Mutational analysis of a minibinder against a Sphingomonas response regulator receiver domain

The target is a response regulator receiver domain-containing protein from Sphingomonas.

Target sequence: MHILCVDDDPLVRNVTCDMLRDLGHKVSETSNGNQGLSRLRQTGDAIDVLITDIRMPGLDGLRFAQIARGDRPNLPIIFFSAYAPVESPDEFYSIRLQKPCSLGALDAAITKMASRLTPG

Starting minibinder sequence: HNKKKKKKKKKKKSESSSEEEYEELKELQKIVAKAVKRYLRNAPPPPPPPPSPEGKAYEENHQKFMEVFPKYLQSDPKEKKKYLLEIMDILDQQ

Here is the predicted structure of the unmutated complex.
């Protein structure tokens, strides 16, 4: 799959993207929500899953995700949060994952979101 | 070769200290990222492993890691360096 990873922290972005590549995925990485939107719009439907930090300077992850959802209503989104999930529950096209997470937890989240891609 | 990071720059000149601190932070983030990646790839599955010296040591280090990592994420750039060093100390205790 092709995964877009958006996180403003270079350590988390590096670790997360490397683990996704170890799992066999193609990964595009950006460091903020505006760059994430530009990349998502440039690649159209090529992005299969979006992983985004929630707390980012400028365009935060929740707003970024809302705009991305408006562009692609069925895009699976993983919200990567430093805190335990306390707000909105999981939705069919969105889940929360606590960072830092193990390779196994990341793989499980991706697998769950991959089952939500449009039927082919 | 053992290359030390950034010892000499602290003595000489600091007019661009924020740029120098930024470069130091980026380099430290790369180093710690390698250690964190290795750690997260090798994390044992829940529940905790049976009581063994290795399982006990892992559990203690993991608790310290989970305590410090959110502080790193939420800290200002100037504070991030100290938390990155703490993370490295925790992961080096293996």
């Amino acid at each position: 799959m092709h995964i877009l990873c958006v996180d403003d922290d270079p350590l988390v972005r590096n670790v997360t993207c490397d683990m996704l590549r170890d799992l066999g995925h193609k990964v595009s990485e950006t460091s903020n929500g505006n760059q994430g939107l530009s990349r998502l719009r440039q690649t159209g439907d090529a992005i299969d899953v979006l992983i985004t930090d929630i707390r980012m300077p400028g365009l935060d992850g929740l707003r970024f995700a809302q705009i991305a959802r408006g562009d692609r209503p069925n895009l699976p989104i993983i919200f990567f949060s430093a805190y335990a999930p306390v707000e909105s529950p999981d939705e069919f096209y969105s889940i929360r994952l606590q960072k830092p997470c193990s390779l196994g937890a990341l793989d499980a989240a991706i697998t769950k979101m991959a089952s939500r891609l449009t039927p082919g | 070769h053992n290359k030390k990071k950034k010892k000499k720059k602290k003595k000489k000149k600091s007019e661009s200290s924020s740029e120098e601190e930024y470069e130091e932070l980026k380099e430290l983030q790369k180093i710690v990222a390698k250690a964190v990646k290795r750690y997260l790839r090798n994390a044992p599955p829940p529940p905790p492993p049976p009581p063994s010296p290795e399982g006990k040591a892992y559990e203690e280090n993991h608790q310290k890691f989970m305590e410090v990592f959110p502080k790193y994420l939420q800290s200002d750039p100037k504070e991030k360096k100290k938390y990155l060093l703490e993370i490295m100390d925790i992961l080096d205790q293996q």

All structures and effects on binding described here are computed predictions, not measurements.

The first variant introduces p.Lys26Arg, p.Met66Leu and p.Leu73Phe into the binder, and predicted affinity is essentially unchanged. In helix 2, Phe73 retains the leucine's contacts with target Asp9 and Lys99 and also reaches Val12 and Ala82. However, binder Phe69 loses target Leu11 and Val12, and Leu66 only grazes target Pro100, so gains and losses may cancel. The starting sequence remains the working design.

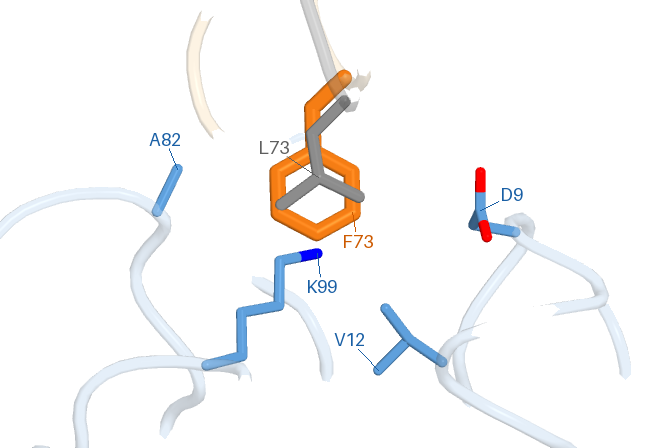
Binder p.Leu73Phe with target Asp9, Val12, Ala82 and Lys99, showing the old side chain in gray, the new one in orange and target residues in blue. Only one of the repeated predictions is pictured each time, with dashes for its possible hydrogen bonds; a bond that most other predictions lack is treated as absent in the text.

A variant with p.Val36Leu and p.Ala43Gly ranks about level with the working design and is not retained. The longer Leu36, in helix 1, adds target Leu11 to its contact with Val15, while binder Phe69 gives up Leu11, suggesting that packing is mostly redistributed. Loop position 43 only brushes target Ser102 in either form.

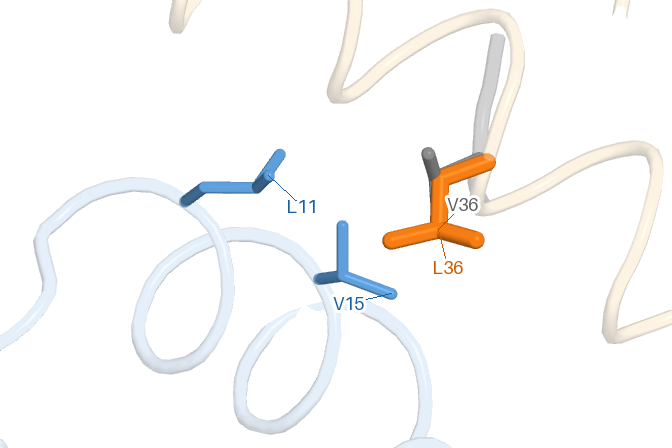
Binder p.Val36Leu beside target Leu11 and Val15.

With p.Lys37Arg, p.Leu40Pro and p.Leu84Ile, predicted affinity falls sharply, and no reliable complex emerges. In the working design, binder Lys37 forms salt bridges with target Asp18 and Asp22. Binder Leu40 lies against target Met19 and Pro100 to Ser102 and makes a main-chain hydrogen bond with Leu103. Proline could distort helix 1 and displace this backbone, although its effect is not isolated. The mutations are discarded.

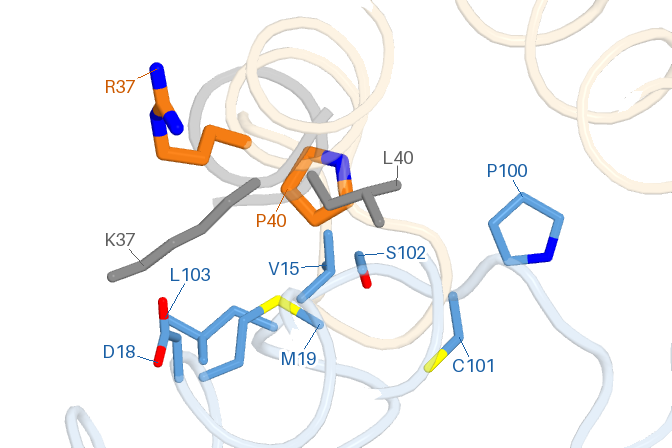
Binder p.Lys37Arg and p.Leu40Pro, laid onto the earlier design's pose, with target Asp18, Met19 and Pro100 to Leu103.

Combining p.Pro45Ala with p.Gln74Asp increases predicted affinity. In helix 2, Asp74 preserves the glutamine's hydrogen bond and packing with target Tyr83, and its negative charge adds a salt bridge to target Arg55. Binder Pro70 also comes against Tyr83. Since loop position 45 makes no lasting contact, the new charge pair is the likelier explanation, though untested alone. Both mutations enter the working design.

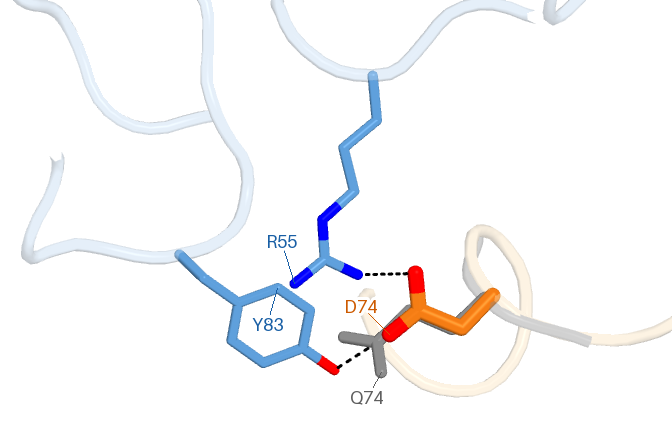
Binder p.Gln74Asp with target Arg55 and Tyr83.

The set p.Ala33Glu, p.Val36Ala, p.Phe65Met and p.Phe69Leu is predicted to be severely damaging and is rejected. Beforehand, binder Ala33 and Val36 touch target Asn14 and Val15, respectively, both phenylalanines meet target Pro100, and Phe69 also reaches Leu11 and Val12. The variant cannot be placed with confidence, perhaps because it removes hydrophobic bulk from both helices while putting a charge beside a largely nonpolar surface.

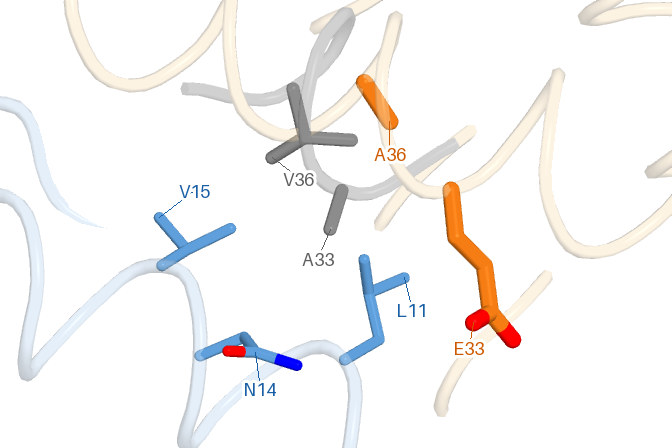
Binder p.Ala33Glu and p.Val36Ala with target Leu11, Asn14 and Val15.

A variant carrying p.Ala33Leu, p.Lys37Pro, p.Phe65Tyr and p.Phe69Tyr ranks far lower and is dropped, yielding no dependable binding mode. Proline removes the charge that pairs binder Lys37 with target Asp22 and may kink helix 1. The tyrosines would also bring hydroxyl groups toward the nonpolar surface around target Pro100, so the cause remains unresolved.

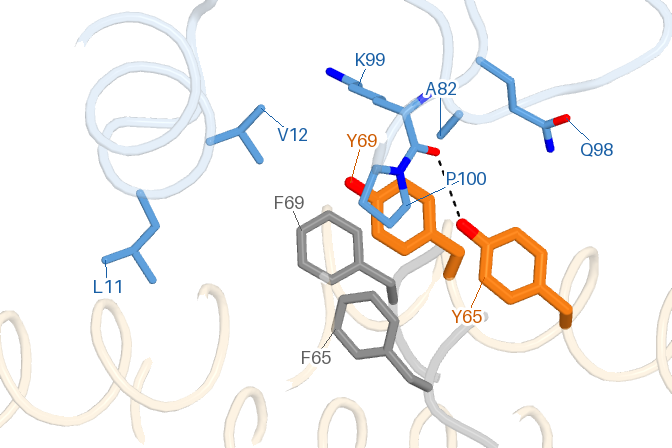
Binder p.Phe69Tyr and p.Phe65Tyr with target Leu11, Val12, Ala82 and Gln98 to Pro100.

The mutations p.Lys10Arg and p.Ala35Ile are predicted to be tolerated, without benefit. Neither binder position, one in a loop and the other in helix 1, consistently touches the target before or after, which fits the neutral result. The working design is unchanged.

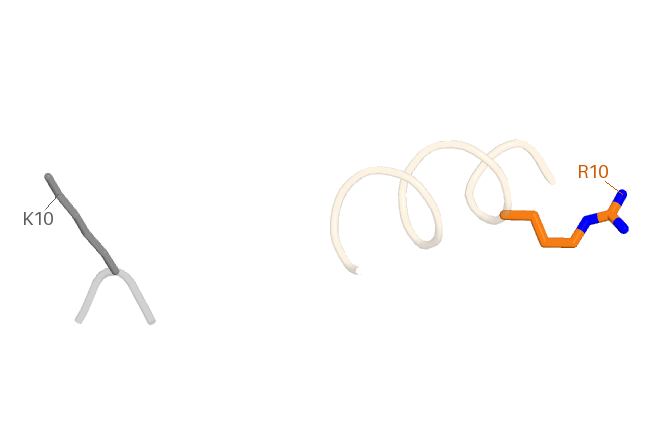
Binder p.Lys10Arg, with the old binder laid onto the new pose and no target residue close enough to draw.

Together, p.Gln29Ala and p.Phe69Leu are predicted to weaken binding greatly, and neither is kept. Binder Gln29 rests against target Pro10, whereas alanine merely skims Leu11. Binder Leu69 still meets target Pro100 but lacks the aromatic ring's reach to Leu11 and Val12. Coverage of the same target helix thus thins from both binder helices, and either loss could contribute.

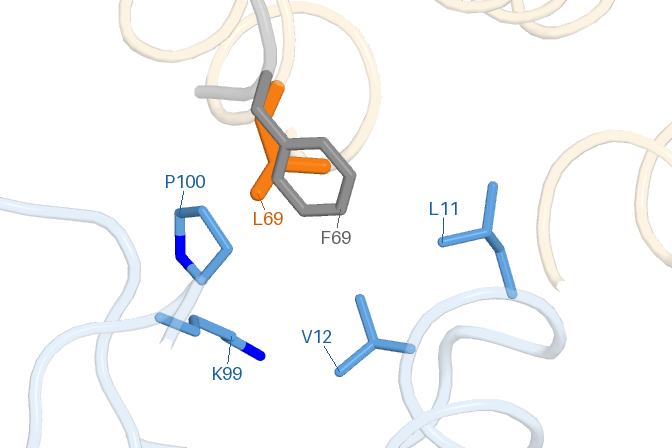
Binder p.Phe69Leu with target Leu11, Val12, Lys99 and Pro100.

Predicted affinity holds steady with p.Lys8Leu, p.Lys26Gln, p.Phe69Met and p.Asp74Glu, which are not carried forward. Binder positions 8 and 26 have no stable contacts, and Glu74 keeps the salt bridge to target Arg55 but loses Tyr83. Like leucine, Met69 retains only target Pro100, so the missing ring contacts alone seem insufficient to explain the preceding decline. Binder Gln29 may matter, or new contacts from binder Ala33 to target Leu11 and binder Pro70 to target Ala82 may compensate here.

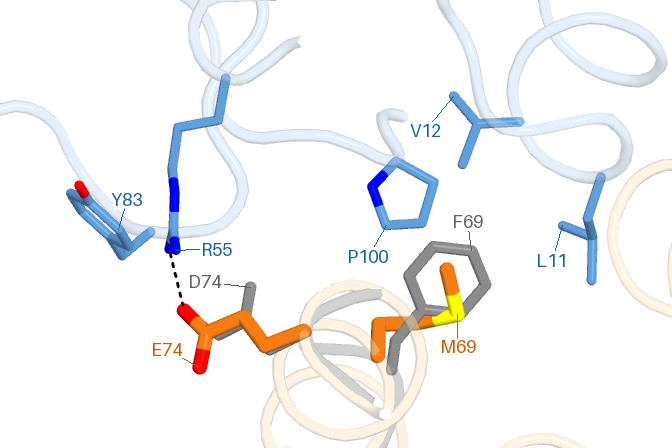
Binder p.Phe69Met and p.Asp74Glu with target Leu11, Val12, Arg55, Tyr83 and Pro100.

With p.Glu15Ala, p.Glu27Arg and p.Pro70Ala, predicted affinity rises, and all three join the working design. The contacts do not explain this. Binder positions 15 and 27 have no regular partner, Ala70 loses the proline's contact with target Tyr83, and binder Leu40 loses target Pro100. Replacing a proline within helix 2 could favor its helical geometry, but the altered charge on helix 1 might also contribute.

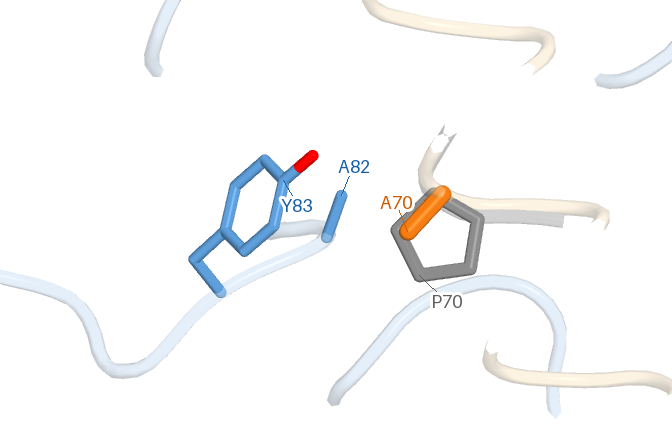
Binder p.Pro70Ala beside target Ala82 and Tyr83.

Introducing p.Gln29His, p.Val36Gln, p.Leu40Met and p.Lys71Arg decreases predicted affinity steeply, leaving no trustworthy model of the complex. Binder position 71 lies outside the interface, but the others face target Pro10, Val15 and Met19. A polar glutamine may suit Val15 poorly, and methionine may fit differently from the branched Leu40. These effects cannot be separated, and the variant is set aside.

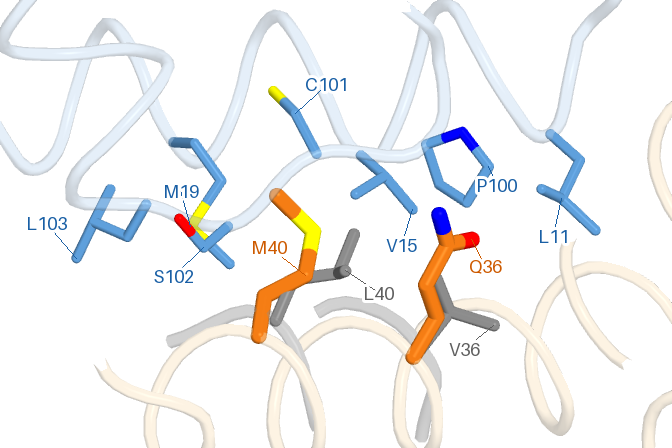
Binder p.Leu40Met and p.Val36Gln with target Leu11, Val15, Met19 and Pro100 to Leu103.

The variant with p.Tyr72Phe and p.Leu84Ile ranks lower and is not adopted. Binder Phe72 still lies against target Asp9 and Leu11 but lacks the hydroxyl that hydrogen-bonds to Asp9. That loss is a plausible cause, although binder position 84, in helix 3, also gives up a marginal contact with target Leu11.

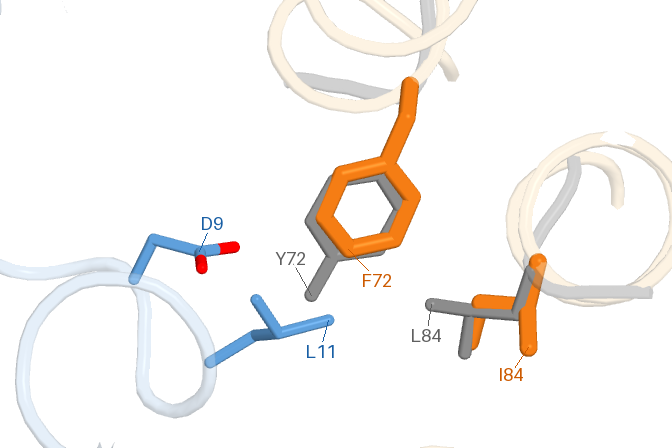
Binder p.Tyr72Phe and p.Leu84Ile with target Asp9 and Leu11.

Pairing p.Ala70Phe with p.Asp74Ser leaves predicted affinity much the same. Binder Phe70 gains packing against target Ala82 and Tyr83, while Ser74 loses the hydrogen bond to Tyr83, the aspartate's only steady contact at this stage. Added nonpolar contact may offset the lost polar one. The working design keeps Ala70 and Asp74.

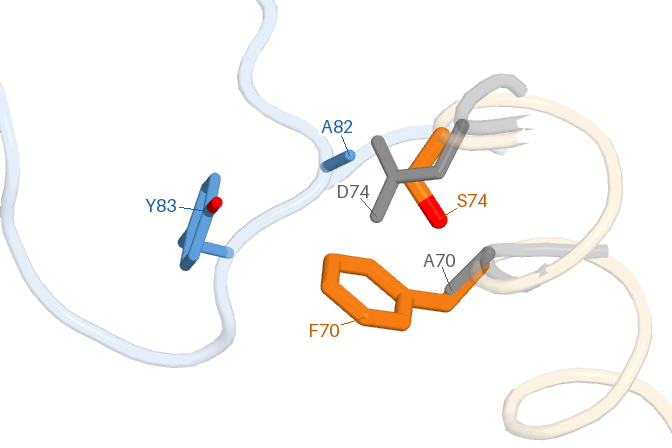
Binder p.Ala70Phe and p.Asp74Ser with target Ala82 and Tyr83.

Predicted affinity falls with p.Phe69Gln, p.Ala70Ile and p.Tyr72Arg, so these are not retained. Binder Arg72 forms a salt bridge with target Asp9, and Ile70 meets target Ala82 and Tyr83. Against this, Gln69 loses target Leu11 and Val12, and binder Leu73 loses target Lys99. The new interactions apparently do not make up for replacing aromatic rings with more polar side chains beside a hydrophobic patch.

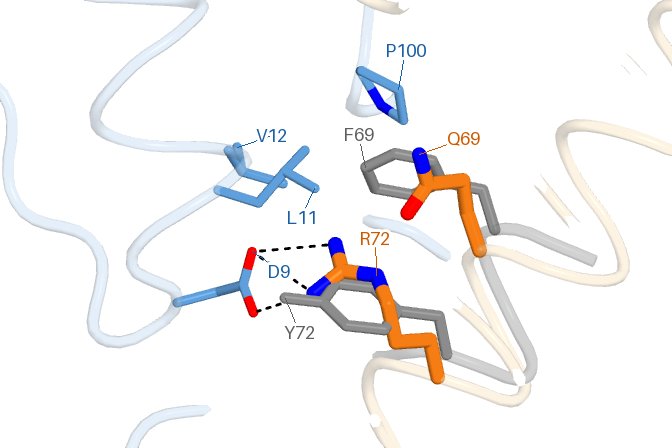
Binder p.Tyr72Arg and p.Phe69Gln with target Asp9, Leu11, Val12 and Pro100.

The combination of p.Phe65Leu, p.Met66Phe and p.Leu73Gln is predicted to weaken binding substantially and is discarded. Binder positions 65 and 66 still touch target Pro100, and Phe66 adds Lys99. Binder Gln73 gains a hydrogen bond to target Lys99 but no longer rests against Asp9. Most contacts therefore survive and poorly explain so large a drop, though burying an amide at 73 or losing the ring at 65 could be costly.

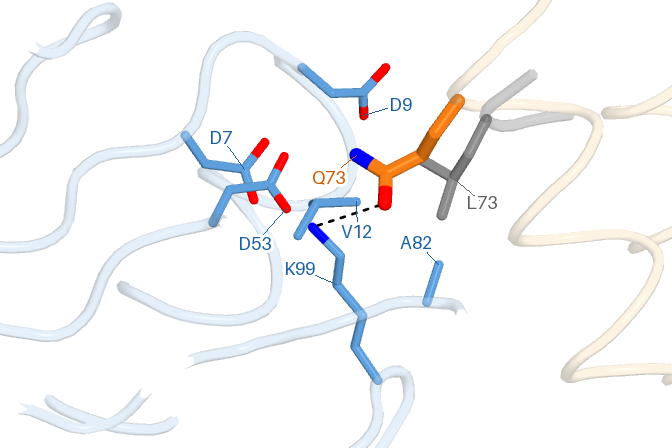
Binder p.Leu73Gln with target Asp7, Asp9, Val12, Asp53, Ala82 and Lys99.

The mutations p.Leu28Met, p.Gly55Asn, p.Glu59Arg and p.Glu86Gln are together predicted to be advantageous and enter the working design. None makes a persistent target contact, so their effect is presumably indirect. Elsewhere, binder Lys37 gains a salt bridge to target Asp18 and binder loop residue Pro46 settles against target Gly104 and Ala105, while binder Ala33 loses target Asn14. No single mutation can be credited.

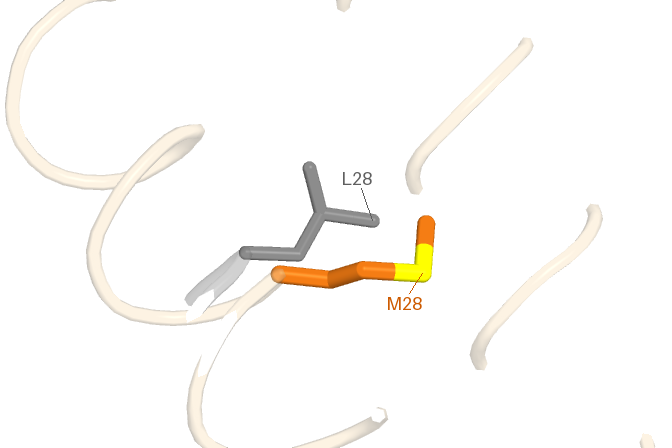
Binder p.Leu28Met, with no target residue close enough to draw.

This working design is the best overall and ranks far higher than the start, with a confidently predicted interface. It carries p.Glu15Ala, p.Glu27Arg, p.Leu28Met, p.Pro45Ala, p.Gly55Asn, p.Glu59Arg, p.Pro70Ala, p.Gln74Asp and p.Glu86Gln.

Final minibinder sequence: HNKKKKKKKKKKKSASSSEEEYEELKRMQKIVAKAVKRYLRNAPAPPPPPPSPENKAYRENHQKFMEVFAKYLDSDPKEKKKYLLQIMDILDQQ

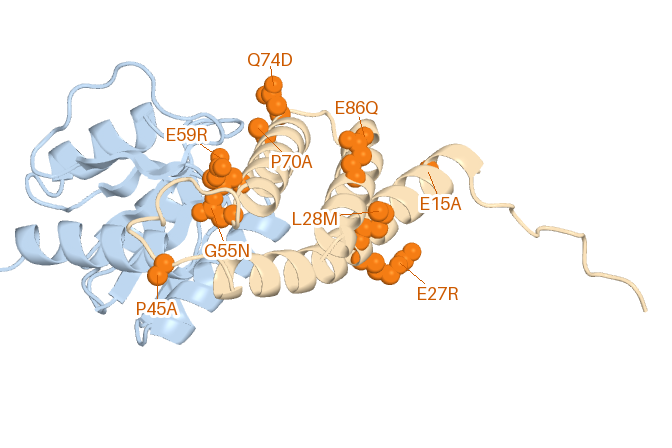
The whole final complex, with the target in pale blue, the binder in pale orange and side chains that differ from the start as orange spheres.

The predictions favor a binder whose first two helices present a hydrophobic face with polar partners at its edges. On helix 1, this means Gln29 against target Pro10, nonpolar residues at 32, 33 and 36 over target Leu11 and Val15, and Leu40 beside target Met19, its backbone bonded to Leu103. Basic side chains at 37 and 41 complement target Asp18 and Asp22. On helix 2, large nonpolar residues at 65, 66, 69 and 73 cover target Leu11, Val12 and Gln98 to Pro100, with methionine tolerated at 69 in one combination. Tyrosine is favored at 72 for its hydrogen bond to target Asp9, and aspartate at 74 near target Tyr83 and Arg55, although the salt bridge is absent from the final model.

The predictions disfavor proline within the contacting helices, smaller or more polar side chains across the hydrophobic face, and loss of the binder's Tyr72 hydroxyl, with the caveat that every variant combines mutations. Extra contacts alone do not reliably raise predicted affinity, whereas changes away from the interface can accompany gains when the central contact residues are preserved.